# Substitutions in a minibinder against a Mesorhizobium thioesterase

A phenylalanine at the end of a β-strand is the most distinctive residue of this site on a Mesorhizobium thioesterase. A script made substitutions in a 66-residue minibinder, and each mutant was built from and compared with the current lead, the best design up to that point. All structures were computed, so every effect on binding is a prediction rather than a measurement.

Target sequence: MSIASPFISEPMEIQREWCGAAEQLANAYYNVVFDRGAEGAFESLGMGTGYTQRRGLSFYTAEAHVCFIRPLHAGDQVVVKFQILDFDEKRIRSYQEIHHLDGWLAATTEVMSLHVDLDGPRVVPFPDDVKERLDAMAAAHATLPLPERAGRHIEIS

Starting binder: NEVRIRYMLGFDGIAYVEDYKSKSYKKIDLNDDDAEVELDDDDYNIKVTAVKDGDKVYLAADITKK

Predicted starting complex, target first:
């Protein structure tokens, strides 16, 4: 039994309806690509489709850093790589990259997510089943190099 | 040639988008369909808005060269 390290999505095609002039992916839709690309990782944690409807729990982006590096266009085939950077009982810091199948990097994001009970809303610990899977995935991802664009500070230079 | 956008979301429905050049945060009310902010950048025009896709609201960046 192995846990993907990093998690890598199935290939996705950049949809024409996500694009504007010159068939370029509108910057608005990069976060949609990241979100859809991470679905399989969250499914393997037990926080996939239906989690909110079944348990009244969700996760909320508290902070995100997005870097836009190289434009994508309609018809481009991409994969999303996802890795956990660290976590505690109620928060996950994660990092994702969108890669064109030709091998180049299009965009990155580093996200701090809070686990939330929607009936508050308030921050709550992960359920035990999720926590167990999160422990396993994070351990597998701990062997990965620290990403260049994770944890960067903005400085005057 | 990369563009960086950092933002924080509060439970109050306000997104706080960092403007690196001015070292300040600009606010977007996620419930305001017309809310947008411009970020200062030497090379790019950067507008940040709220965009709905299904039942989710995303922060979007409209980035064009000057």
């Amino acid at each position: 039994m192995s846990i993907a390290s990093p998690f890598i999505s199935e290939p996705m095609e950049i949809q024409r309806e996500w694009c504007g002039a010159a068939e370029q992916l509108a910057n608005a839709y990069y976060n949609v690509v990241f979100d859809r690309g991470a679905e399989g990782a969250f499914e393997s944690l037990g926080m996939g489709t239906g989690y909110t409807q079944r348990r009244g729990l969700s996760f909320y982006t508290a902070e995100a850093h997005v870097c836009f590096i190289r434009p994508l266009h309609a018809g481009d085939q991409v994969v999303v790589k996802f890795q956990i950077l660290d976590f505690d009982e109620k928060r996950i810091r994660s990092y994702q990259e969108i890669h064109h199948l030709d091998g180049w990097l299009a965009a990155t994001t580093e996200v701090m997510s809070l686990h939330v009970d929607l009936d508050g809303p308030r921050v709550v610990p992960f359920p035990d089943d999720v926590k167990e899977r999160l422990d396993a995935m994070a351990a597998a991802h701990a062997t990965l190099p620290l990403p260049e664009r994770a944890g960067r500070h903005i400085e005057i230079s | 040639n990369e563009v960086r956008i950092r933002y924080m979301l509060g439970f109050d429905g306000i997104a706080y988008v960092e403007d690196y050049k001015s070292k300040s945060y600009k606010k977007i009310d996620l419930n305001d369909d017309d809310a947008e902010v411009e970020l200062d950048d030497d090379d790019y025009n950067i507008k940040v808005t709220a965009v709905k896709d299904g039942d989710k609201v995303y922060l979007a960046a409209d980035i064009t060269k000057k």

The starting binder had no reliable placement on the target. All substitutions refer to the binder.

## L9Y

Leu9, in the binder's first strand and without assignable contacts, became tyrosine. Predicted affinity was lower. The mutant had no reliable placement either, so contacts could not explain the decline.

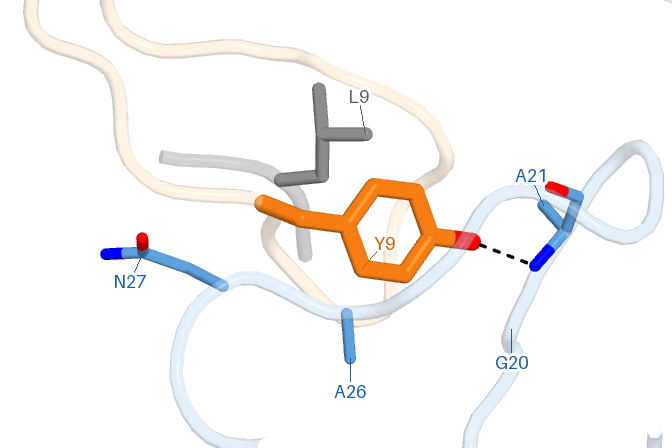
L9Y near target Gly20, Ala21, Ala26 and Asn27, with the earlier binder overlaid on the new pose (old side chain gray, new orange, target residues blue). Throughout, dashed lines are the polar contacts of just the one model drawn; the text counts only contacts that most of the models share.

## I5M/F11L/I63R

This mutant changed Ile5 in the binder's first strand, Phe11 in a loop and Ile63 in the sixth strand, none with established partners. The predicted effect was negative. Docking remained uncertain, and no single substitution could be blamed.

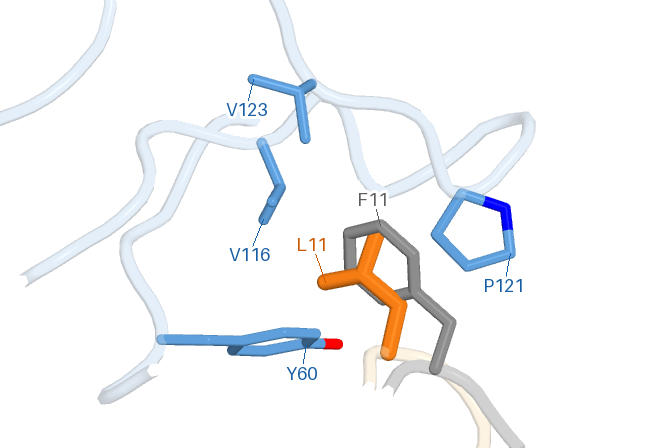
F11L with target Tyr60, Val116, Pro121 and Val123.

## V3I/Y7L/F11L

Binder loop residue Val3 became isoleucine, while first-strand Tyr7 and loop residue Phe11 became leucine. None had defined contacts in the current lead. Predicted binding was reduced, and no dependable interface emerged to show why.

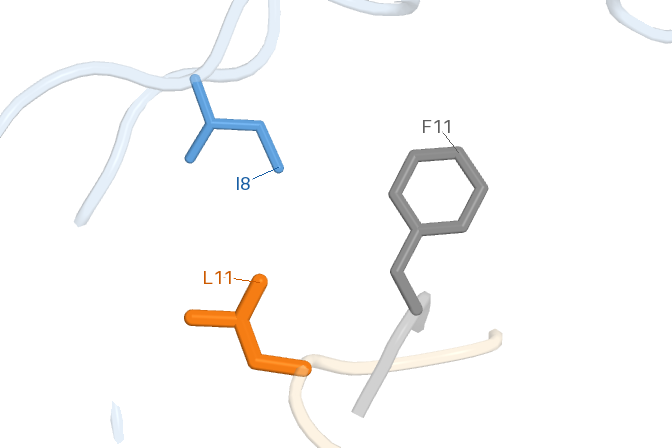
F11L near target Ile8, with the earlier binder overlaid on the new pose.

## Y7F/F11L/Y20S

With the current lead still unplaced, binder Tyr7 lost its hydroxyl, and loop residues Phe11 and Tyr20 lost their rings. The combination had lower predicted affinity. Its position was also unresolved, leaving the cause open.

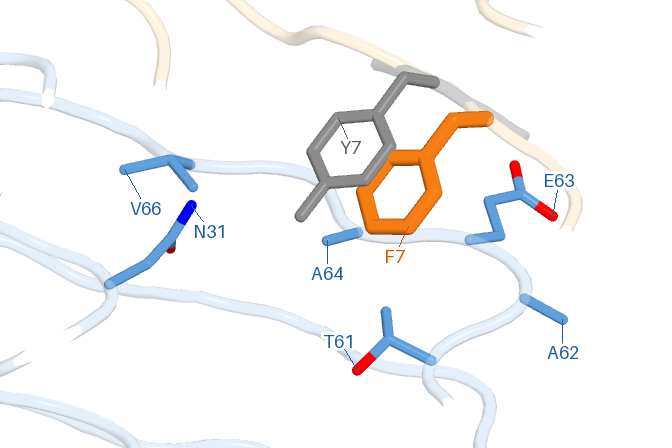
Y7F with target Asn31, Thr61, Ala64 and Val66.

## R4Q/L9N/F11K

The binder's first-strand Arg4 and Leu9 became glutamine and asparagine, and loop residue Phe11 became lysine. None had known partners. Predicted binding was improved, and this mutant became the current lead.

The binder now had a defined position, with its first strand paired against a target strand. Gln4 hydrogen-bonded to target His65 and lay against both His65 and Cys67. Binder Asn9 hydrogen-bonded to the backbone of target Thr61 and paired its own backbone with target Ala62, while binder Lys11 made no lasting contact. The neutral amides may have suited this polar strand edge, but the three substitutions came together and shared the credit.

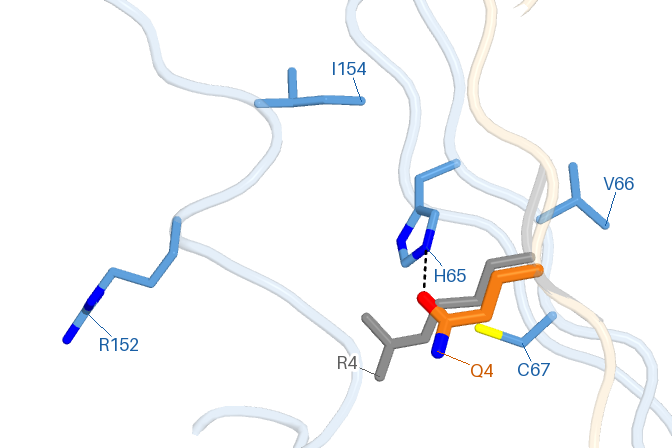
R4Q with target His65, Val66, Cys67, Arg152 and Ile154.

## Y7F

Binder Tyr7, which rested against target Ala64 and shared a backbone hydrogen bond with it, became phenylalanine. Predicted affinity was much lower, and the defined placement was lost. Phenylalanine retains the ring and backbone, which suggested that the hydroxyl mattered.

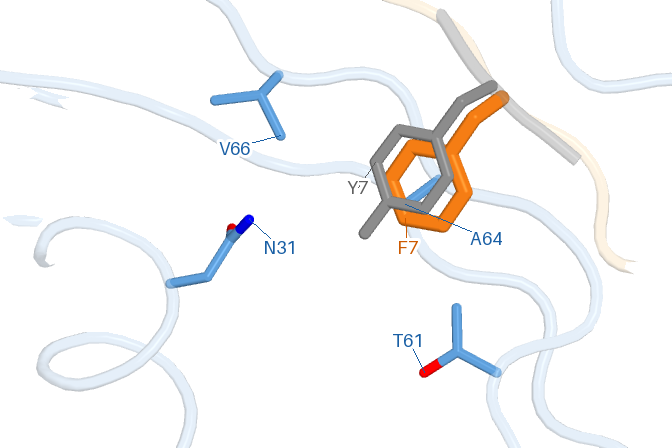
Y7F with target Asn31, Thr61, Ala64 and Val66.

## V3A/Q4R/K11F

Binder Val3, which touched target Phe68 and paired with its backbone, became alanine. Gln4, the partner of target His65 and Cys67, reverted to arginine, and Lys11, without a regular partner, to phenylalanine. The predicted effect was strongly negative. No trustworthy complex remained, and this mutant alone could not separate the causes.

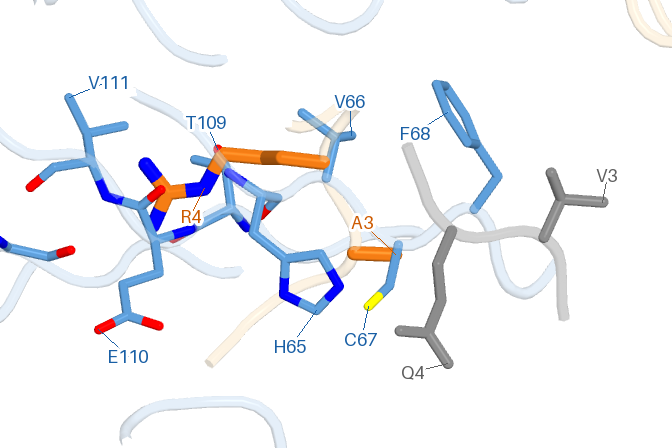
Q4R and V3A overlaid on the earlier pose, near target His65, Val66, Cys67 and Phe68.

## V3A/N9M/K11F

Alanine again replaced binder Val3 beside target Phe68, and phenylalanine replaced the unengaged Lys11. Methionine replaced Asn9, which had bonded to target Thr61 and Ala62. Predicted binding was sharply reduced, with no clear docking position. Losing the amide of Asn9 may have contributed, although that substitution was not isolated.

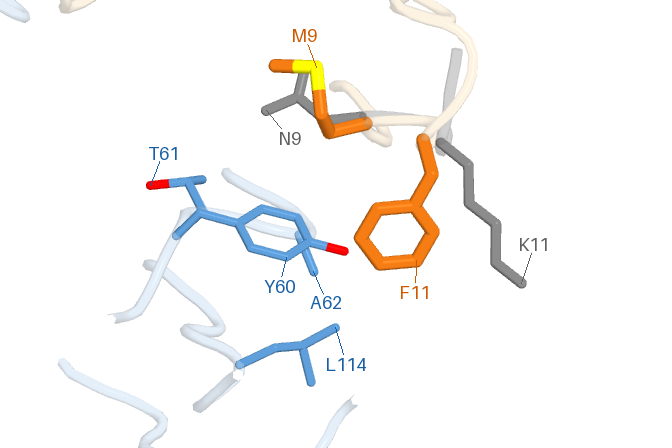
N9M and K11F overlaid on the earlier pose, near target Tyr60, Thr61, Ala62 and Leu114.

## L59S

Leu59, in the binder's sixth strand, hydrogen-bonded through its backbone to target Asn31. Serine here gave far lower predicted affinity and an uncertain placement. Since serine could make the same backbone bond, the leucine side chain may have been supporting the binder's own fold.

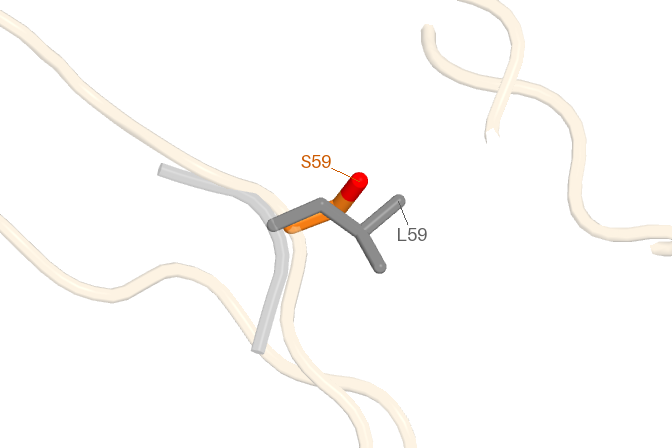
L59S overlaid on the earlier pose, with no target residue near enough to draw.

## V3A/Q4R/N9M

Three binder residues along the target strand changed: Val3 at target Phe68, Gln4 at target His65 and Cys67, and Asn9 at target Thr61 and Ala62. A large negative effect was predicted. The interface was no longer defined, possibly because both hydrogen-bonding amides were gone.

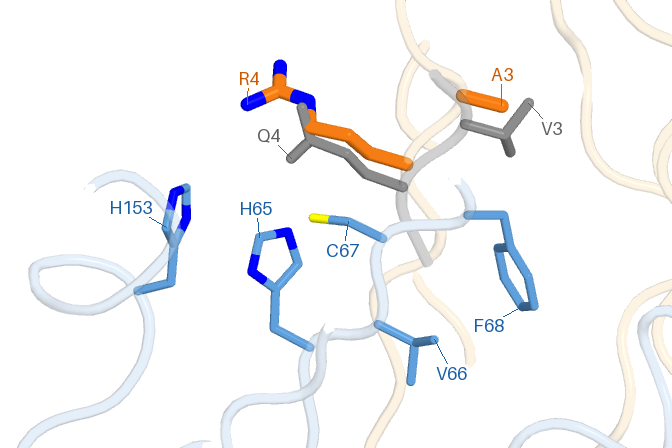
Q4R and V3A overlaid on the earlier pose, near target His65, Cys67, Phe68 and His153.

## Y7R

Arginine replaced binder Tyr7, the strand partner of target Ala64. Predicted binding was greatly reduced, and the mutant could not be placed reliably. Together with Y7F, this suggested that the position needed both a ring and a polar tip.

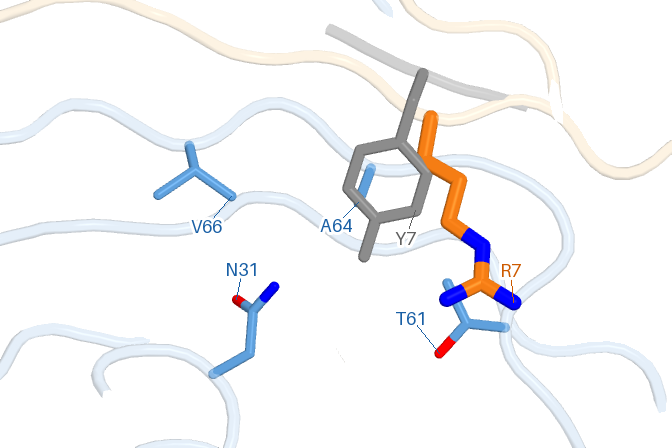
Y7R overlaid on the earlier pose, near target Asn31, Thr61, Ala64 and Val66.

## E2N

Binder loop residue Glu2, which formed a salt bridge with target Arg149 and leaned on target Ile69, became asparagine. Predicted affinity was far lower, with no settled binding mode. A shorter, neutral side chain cannot form that salt bridge, a plausible reason for the loss.

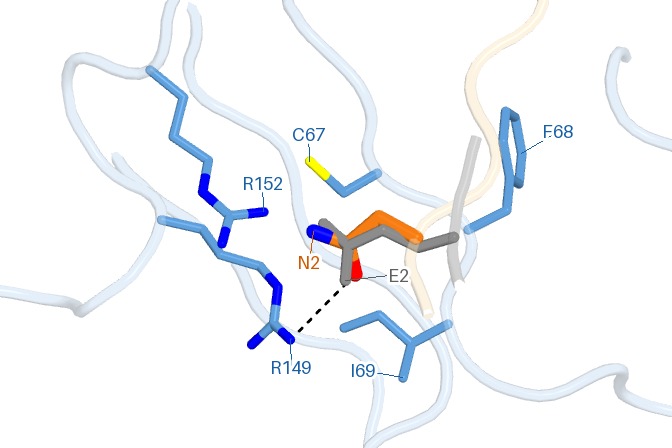
E2N with target Cys67, Phe68, Ile69, Arg149 and Arg152.

## V3A

Binder Val3, which lay against target Phe68 and paired with its backbone, became alanine, this time alone. The predicted effect was strongly positive, and the mutant became the current lead.

Ala3 kept both interactions with target Phe68, while binder Glu2 stopped touching target Ile69. These contacts did not explain the gain, though a smaller, unbranched side chain may have let the chains pair more easily. The earlier losses involving V3A therefore probably arose from the accompanying substitutions.

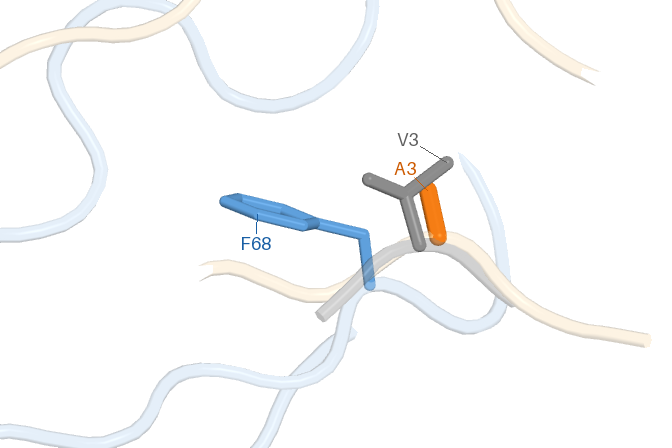
V3A with target Phe68.

## K11F

Binder Lys11, which had no persistent target contact, reverted to phenylalanine. Predicted affinity was much lower, and docking became uncertain. No lost contact accounted for this; a charged residue may have suited the loop or discouraged competing placements.

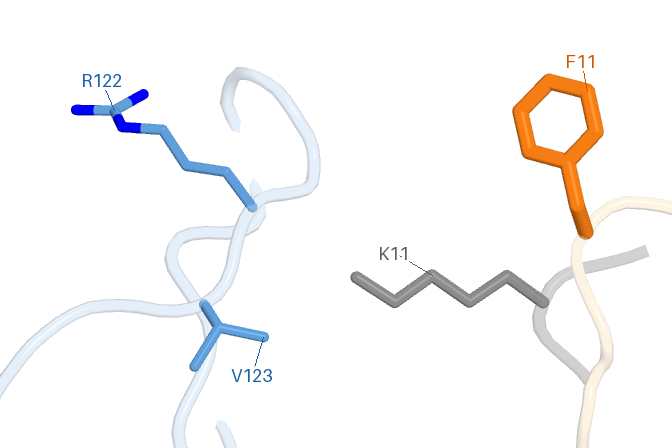
K11F overlaid on the earlier pose, near target Arg122 and Val123.

## Y58W

Tyr58, in the binder's sixth strand, sat against target helix residues Asn31, Val32 and Asp35 and hydrogen-bonded to Asp35. With tryptophan in its place, predicted binding was severely reduced and no dependable interface remained. The larger ring probably fitted the helix poorly, and it lacked the hydroxyl suited to the aspartate.

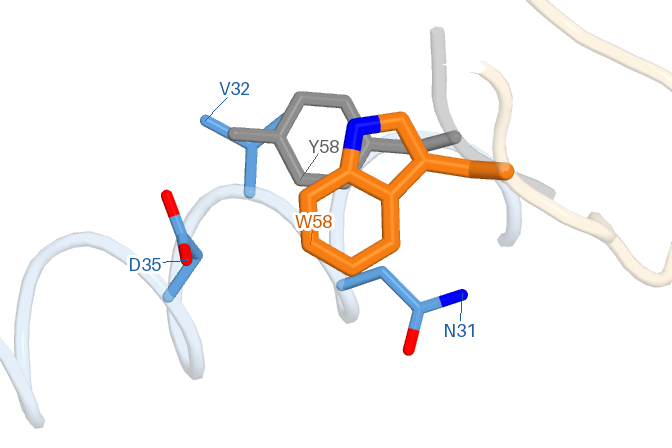
Y58W with target Asn31, Val32 and Asp35.

## Q4R/G10D/K11F

Binder Gln4, bonded to target His65 and touching target Cys67, became arginine. Binder Gly10 and Lys11, neither in regular contact, became aspartate and phenylalanine. The predicted effect was large and negative, and the placement was lost. K11F alone had done similar damage, so the other contributions were unclear.

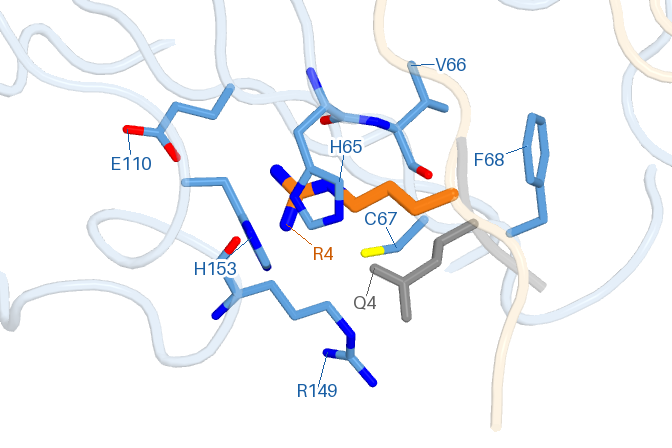
Q4R overlaid on the earlier pose, near target His65, Cys67, Arg149 and His153.

## G10D

Gly10, at the end of the binder's first strand and without a stable target partner, became aspartate. This gave much lower predicted affinity and no clear placement. Contacts offered no explanation, but glycine may have allowed a backbone shape needed to enter the loop.

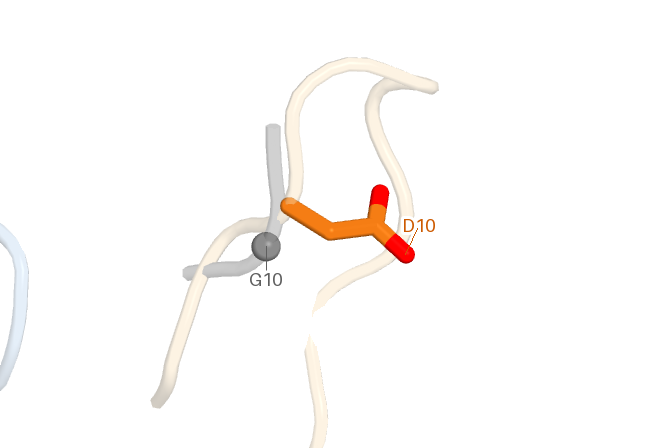
G10D overlaid on the earlier pose, with no target residue within drawing range.

## Q4R/N9M/G10D

This mutant replaced binder Gln4, the partner of target His65 and Cys67; Asn9, the partner of target Thr61 and Ala62; and the unengaged Gly10. Predicted binding was greatly reduced, leaving no defined complex. G10D could have sufficed, so the cost of losing the amides remained unknown.

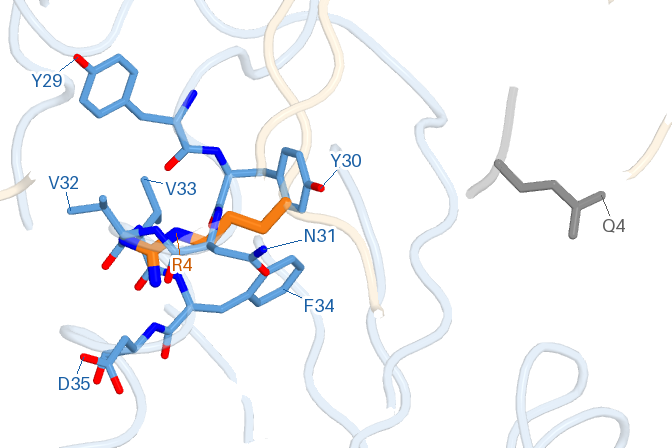
Q4R overlaid on the earlier pose, with target residues Tyr29 through Asp35.

## R4Q/L9N/F11K/V3A and the target's preferences

The best design overall carried R4Q/L9N/F11K plus V3A. Its predicted affinity was far higher than that of the start, and its modelled interface was well defined.

Final binder: NEAQIRYMNGKDGIAYVEDYKSKSYKKIDLNDDDAEVELDDDDYNIKVTAVKDGDKVYLAADITKK

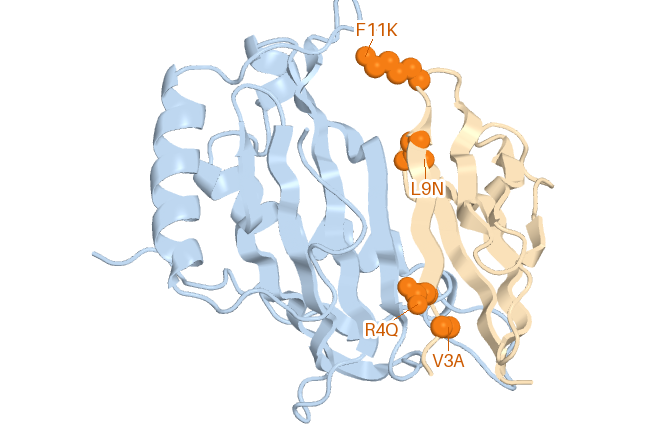
The final complex, with the target pale blue, the binder pale orange and side chains that differ from the start as orange spheres.

The predictions favored a binder that paired with the target's strand. Binder Ala3, Ile5, Tyr7 and Asn9 made backbone hydrogen bonds with target Phe68, Val66, Ala64 and Ala62, respectively. Complementary charges accompanied this pairing, with binder Glu2 meeting target Arg149 and binder Arg6 meeting target Glu63. In the final model, binder Tyr7 also hydrogen-bonded to target Asn31, consistent with a role for its hydroxyl.

A second patch covered the target's helix and the preceding loop. Binder Tyr58 lay on the helix, while binder Asp53 and Lys56 formed salt bridges with target Arg36 and Asp35, respectively. Binder Ala61 paired with the backbone of target Ala28, and binder Ile63 touched target Ala26 and Phe68.

On the binder, the predictions favored an acid at position 2, a small side chain at 3, tyrosines at 7 and 58, and leucine at 59. Neutral amides at 4 and 9 were also favored, though only in combination with other substitutions. Gly10 and Lys11 were worth keeping despite their lack of lasting contacts. The predictions argued against removing the charge at 2, replacing either tyrosine even with another aromatic residue, or placing aspartate at 10, phenylalanine at 11 or serine at 59.